How does a small helical protein hold on to a surface where greasy side chains lie among polar groups and exposed backbone? It has to cover the first without leaving the others short of hydrogen bonds. That is the problem posed by our target, a bacterial thioredoxin, at a site made of a strand, a loop and a helix. Every structure and effect here is computed, and nothing comes from measurement.

The target is: MTTRDLTAAQFNETIQSSDMVLVDYWASWCGPCRAFAPTFAESSEKHPDVVHAKVDTEAERELAAAAQIRSIPTIMAFKNGKLLFNQAGALPPAALESLVQQLKAYEVEAGEATTQNGRAQQA

Our starting minibinder, 85 residues long, is: GGGNYFEKIEEDEDLSEEEKEALMHLIISVQVFGPDSKNAKRAVKAIKKLSRKQRKRIVKALRKAIKDDPEAQEEFKDLIREILR

Backbone model:
Amino acid sequence: MTTRDLTAAQFNETIQSSDMVLVDYWASWCGPCRAFAPTFAESSEKHPDVVHAKVDTEAERELAAAAQIRSIPTIMAFKNGKLLFNQAGALPPAALESLVQQLKAYEVEAGEATTQNGRAQQA
Amino acid sequence: GGGNYFEKIEEDEDLSEEEKEALMHLIISVQVFGPDSKNAKRAVKAIKKLSRKQRKRIVKALRKAIKDDPEAQEEFKDLIREILR
């Protein structure tokens, strides 16, 4: 209900147009994915200001391949279109909550993203 | 690769829930934003508000989690020093 299923066609626009996005890559055959789903759903209800997106890797095989998904669940986090977190494996509720709080506290600073020499100090 | 320490921390019998949360928060901040990031520094500040005993338990658990990962050991080295200071 408060989570969104994303297709490949919707993915880039959602990431680029939303302030904060969490992505749960999953499949119906994946037991650990099913076990994580309640944690992700609860987070979506607690944090309506963060997009909680789900990508069914069986339905979106090309998207999953392009994202280099090697195992599921995989959790990604984006702030203003920038990938900040990418980890295989479910997150305990406390870790997912921490990730959300860090996204909310994260500041994208002008002039840092590019290169300094630029290798700007953007991760 | 390594870096998913969260199950080990969740299962740790010596840490309180508060200590587990603080440690998970630090690890996430470092893994995603880097050890010199504002997020990592904020996580260290939160840990330093805890008692000296709590800080020592957190560092012990962190060292145990990264003991076989030399890159992680180097990555957390300065943060561990600051936590114990």

Substitutions are always in the binder, and each mutant is compared with its parent, the best design so far.

We begin with F6I. In the binder's first helix, F6 lies against target L91, P92 and A95. For this mutant, the interface is predicted to bind worse, so F6 stays. Isoleucine reaches only P92, probably because it cannot span the patch as a ring does.

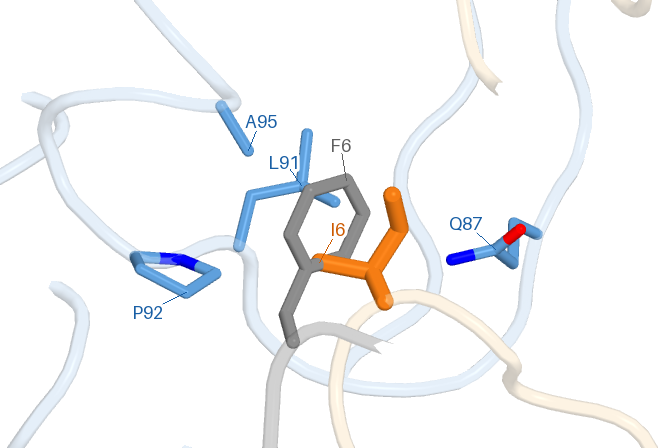
F6I beside target Q87, L91, P92 and A95, with the old side chain gray, the new one orange and the target's residues blue. The close-ups each come from a single predicted structure, whose polar contacts are dashed; the text goes by what most predictions agree on, which may be fewer bonds.

On the same helix, E10D shortens a glutamate that grazes target P92. The predicted effect on binding is an improvement, and this becomes the parent. Aspartate rests against P92 and the pose shifts, suggesting that the shorter chain lets the binder settle differently.

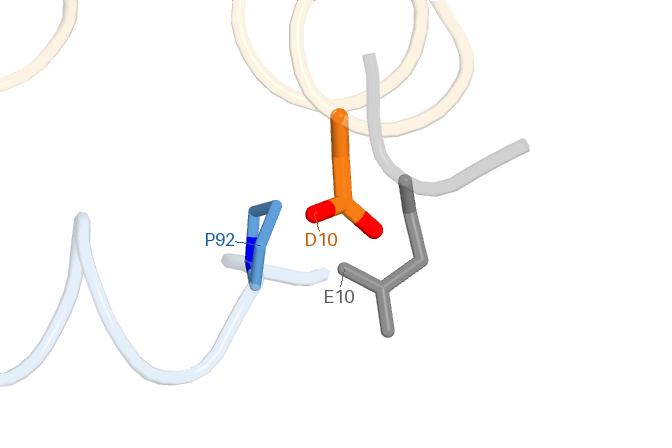
E10D beside target P92.

V30S/F33L takes us to the second helix, where V30 brushes target R119 and F33 covers target Q102, A105 and Y106. The mutant is predicted to be strongly affinity-lowering and is dropped. S30 finds no stable partner, and L33 keeps only Y106. Lost coverage may be the cause, though the pair cannot separate the two substitutions.

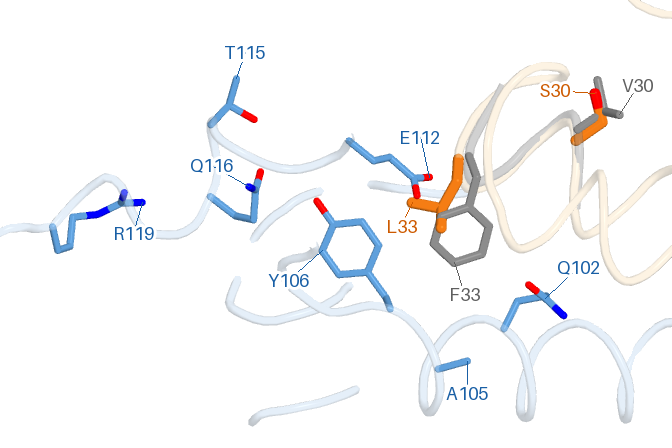
V30S/F33L with target Q102, A105, Y106 and R119.

M24Y replaces a second-helix methionine lying over target P92, A94 and A95. It yields a tighter predicted binder, our new parent. Tyrosine meets the same residues, perhaps fitting them better with its rigid face. Next door, binder H25 gains a hydrogen bond to target Q102.

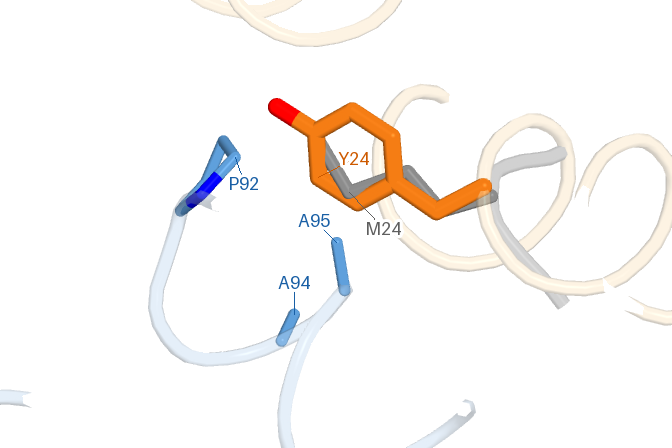
M24Y with target P92, A94 and A95.

Now consider F6T/S29N. By this stage F6 spans target F85, Q87, L91, P92 and A95, while S29 has a backbone hydrogen bond with target Q102. Predicted affinity falls sharply, and we keep the parent. No reliable pose emerges, so we can only suspect the missing ring.

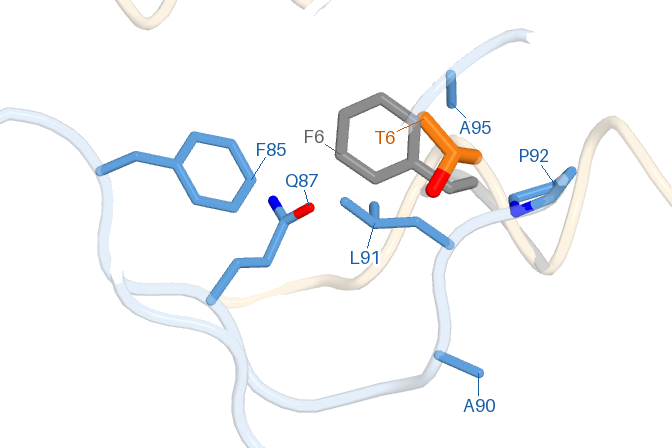
F6T with target F85, Q87, L91, P92 and A95.

Y24F/F33I alters the ring over target P92, A94 and A95 and the ring against target Q102 and Y106. The modelled interface binds far worse, and neither substitution is kept. F24 holds its contacts, whereas I33 loses Q102, which points tentatively to position 33.

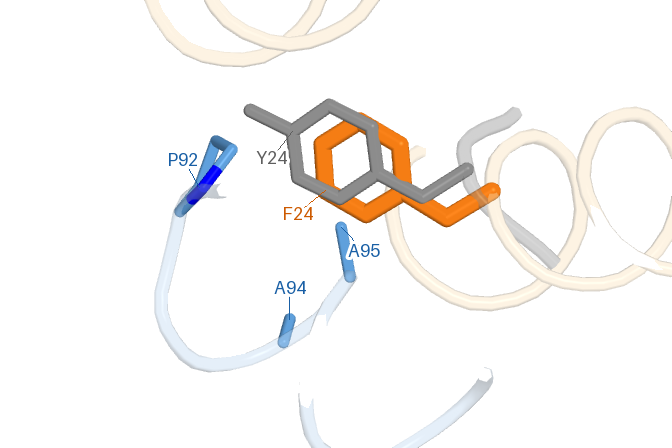
Y24F with target P92, A94 and A95.

F6L/E7V/F33L exchanges the phenylalanines at the target's L91 and Y106 patches, plus a glutamate skimming target G89 and A90. The computed effect is a large reduction in binding, so the parent stands. L6 touches only L91, V7 grazes A90, and L33 still meets target Q102 and Y106. The smaller footprint at position 6 plausibly contributes.

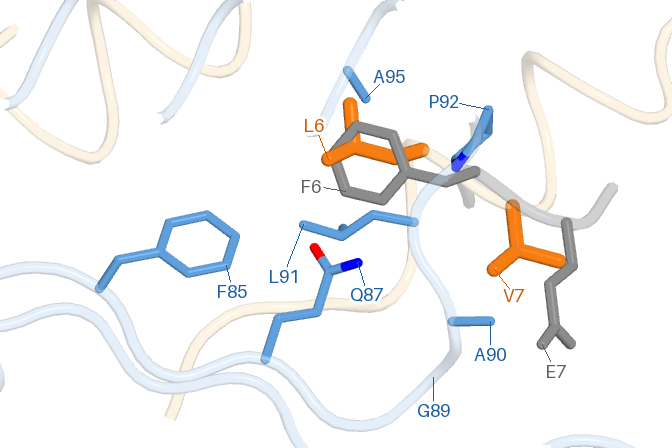
F6L/E7V with target F85, Q87, G89, A90, L91 and P92.

What about F33L alone, replacing the ring on target Q102 and Y106? It is predicted to lower affinity greatly and is set aside. Leucine retains only Y106, and binder H25 and S29 also give up contacts with Q102. The ring may help seat this whole stretch of helix.

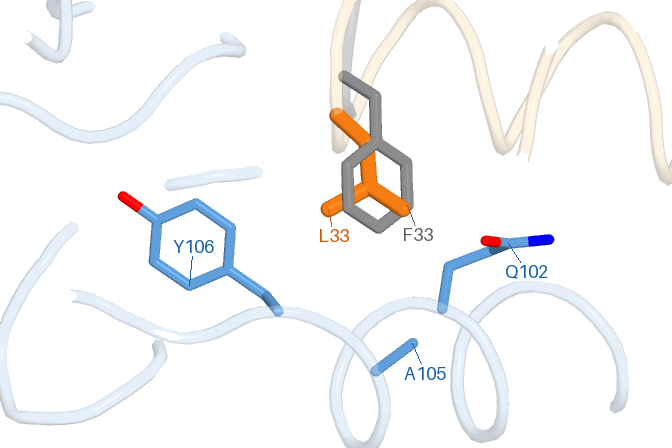
F33L with target Q102, A105 and Y106.

F6Y/H25D adds a hydroxyl to the ring on the target's L91 patch and replaces a histidine hydrogen-bonded to target S98 and Q102. This gives a tighter binder in the model and becomes the parent. Y6 keeps the ring's contacts, while D25 keeps a hydrogen bond to S98 and the backbone one with Q102. The contacts do not explain the gain, and neither substitution can claim it alone.

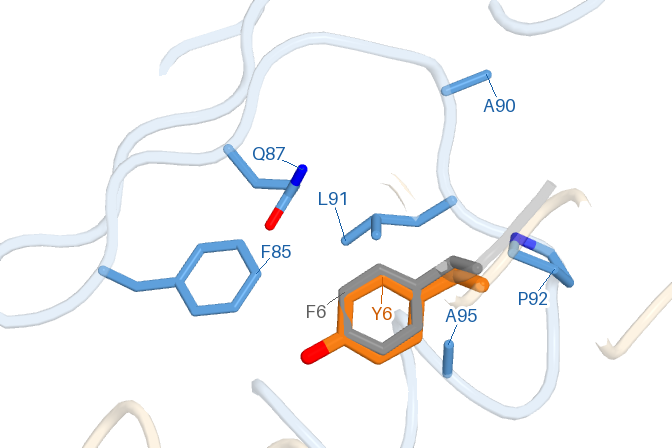
F6Y with target F85, Q87, L91, P92 and A95.

G1S/F33P changes the terminal glycine, which has no lasting target contact, and the ring on target Q102 and Y106. Expected affinity slips, and the parent remains. S1 stays unengaged, and P33 reaches only Y106, making proline the likelier cause.

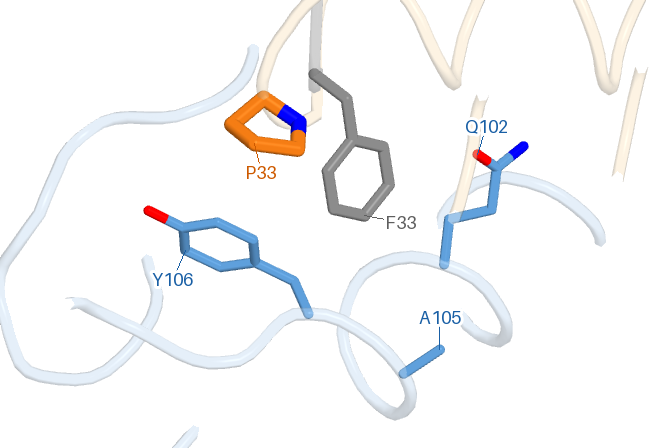
F33P, from G1S/F33P, with target Q102, A105 and Y106.

F33P by itself removes that same ring from target Q102 and Y106. The interface is predicted to bind worse, so F33 stays. Proline again misses Q102, and that lost packing could account for the decline without any change at the terminus.

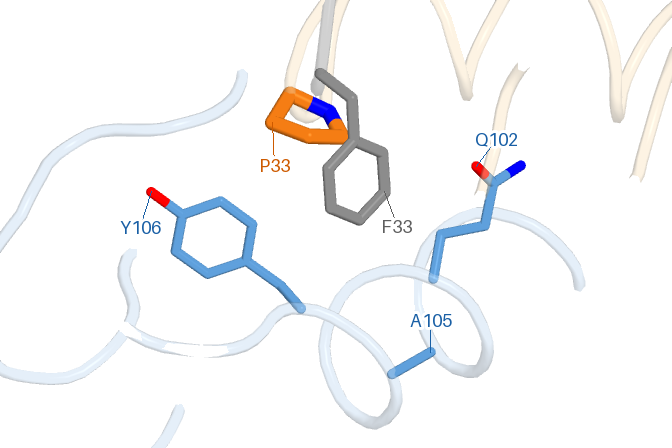
F33P with target Q102, A105 and Y106.

I28V trims a second-helix side chain nestled among target F85, S98, L99 and Q102. The predicted effect is about neutral, and the parent is retained. Valine lets go of F85, but binder V32 picks it up, possibly compensating.

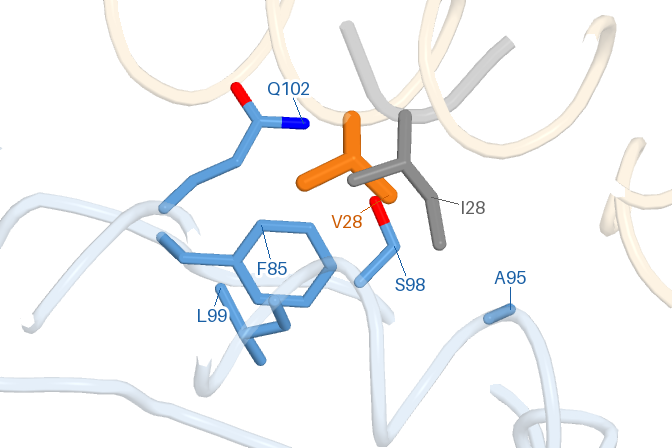
I28V with target F85, S98, L99 and Q102.

D10L/Y24F changes two residues resting on target P92, with Y24 also covering target A94 and A95. The mutant is computed to be strongly affinity-lowering and is discarded. Both new residues keep the old partners, so the contacts offer no explanation. Losing the charge, the hydroxyl or both might matter.

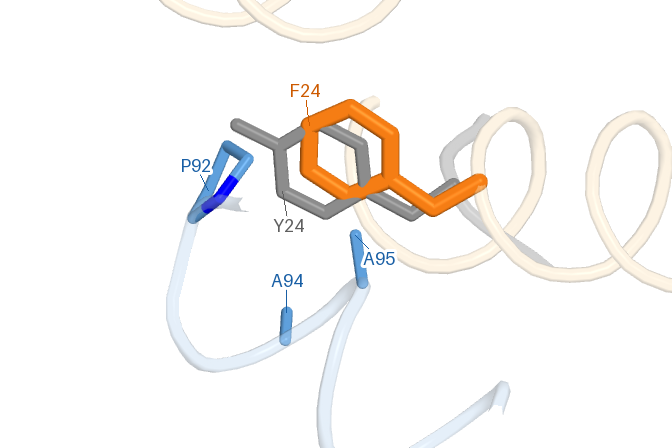
Y24F, from D10L/Y24F, with target P92, A94 and A95.

Take N4M/I28E/Q31T. Loop residue N4 hydrogen-bonds to the backbone of target A88 and A90, I28 lies against target F85 and L99, and Q31 touches F85 and bonds to target Q87. The result is a far looser predicted binder, which we leave behind. Its pose is uncertain, but burying a charge while removing hydrogen-bonding amides would probably be costly.

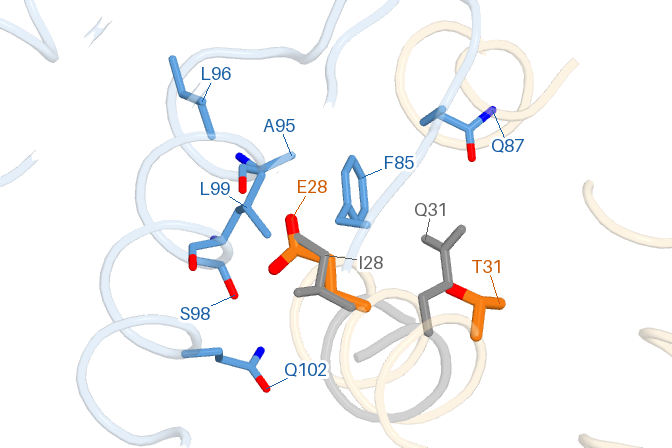
I28E/Q31T laid onto the parent's pose, with target F85, Q87, L99 and Q102.

E21A/I28V/S29A shrinks a glutamate grazing target A94, the isoleucine on target F85 and L99, and the serine sharing a backbone hydrogen bond with target Q102. Predicted affinity climbs, and all three are carried forward. The alanines make little or no contact and V28 releases F85, while binder V32 gains F85, N4 meets target Q87, and N39 bonds to Q102. Smaller side chains may together allow a better fit elsewhere.

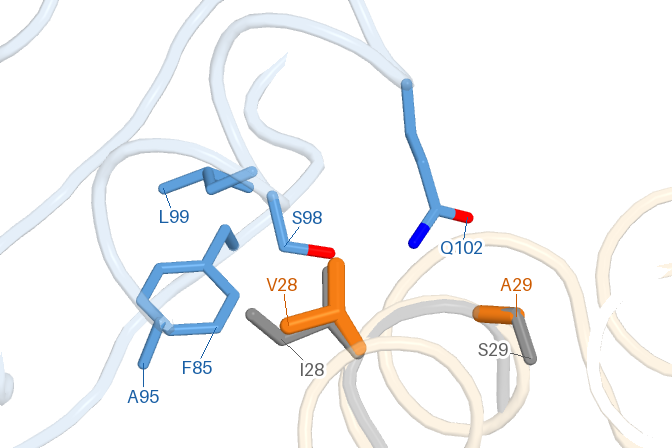
I28V/S29A with target F85, S98, L99 and Q102.

Y6F/A21G/F33Y alters the rings on the target's L91 and Y106 patches and an alanine with no steady partner. This interface is expected to bind far worse, so the parent holds. F6 keeps its contacts, and Y33 adds hydrogen bonds to the backbone of target Q102 and Y106, but binder V32 loses target F85 and N39 its bond to Q102. Glycine may also loosen the helix; we cannot apportion the blame.

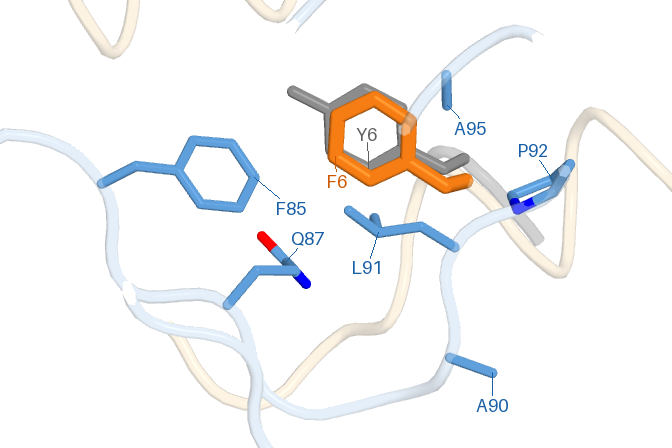
Y6F with target F85, Q87, L91, P92 and A95.

The best design overall therefore carries F6Y/E10D/E21A/M24Y/H25D/I28V/S29A. It is predicted to bind far better than the start, with a confidently modelled interface.

Its sequence is: GGGNYYEKIDEDEDLSEEEKAALYDLIVAVQVFGPDSKNAKRAVKAIKKLSRKQRKRIVKALRKAIKDDPEAQEEFKDLIREILR

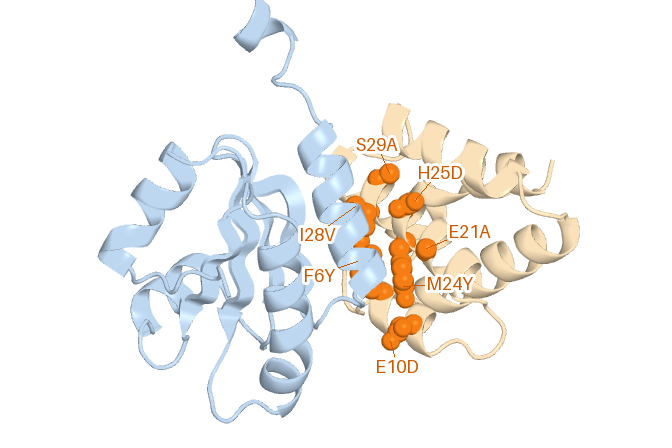
The final complex, with the target pale blue, the binder pale orange and side chains that differ from the start as orange spheres.

So what does this thioredoxin want? The predictions favor three aromatic anchors on the binder: tyrosine or phenylalanine at 6, across target F85, L91 and P92; tyrosine at 24, over target P92, A94 and A95; and phenylalanine at 33, against target Q102 and Y106. Between them, they favor valine or isoleucine at 28 on target L99, with a short aspartate at 10 beside P92. Binder N4, E7, D25, Q31 and N39 supply the surrounding hydrogen bonds, and alanine is accommodated at 21 and 29.

The predictions argue against giving up the rings at 6 or 33. Less certainly, because the evidence comes from combined substitutions, they discourage a charge at 28, stripping polar groups from 4, 10 and 24, and putting glycine at 21 alongside tyrosine at 33.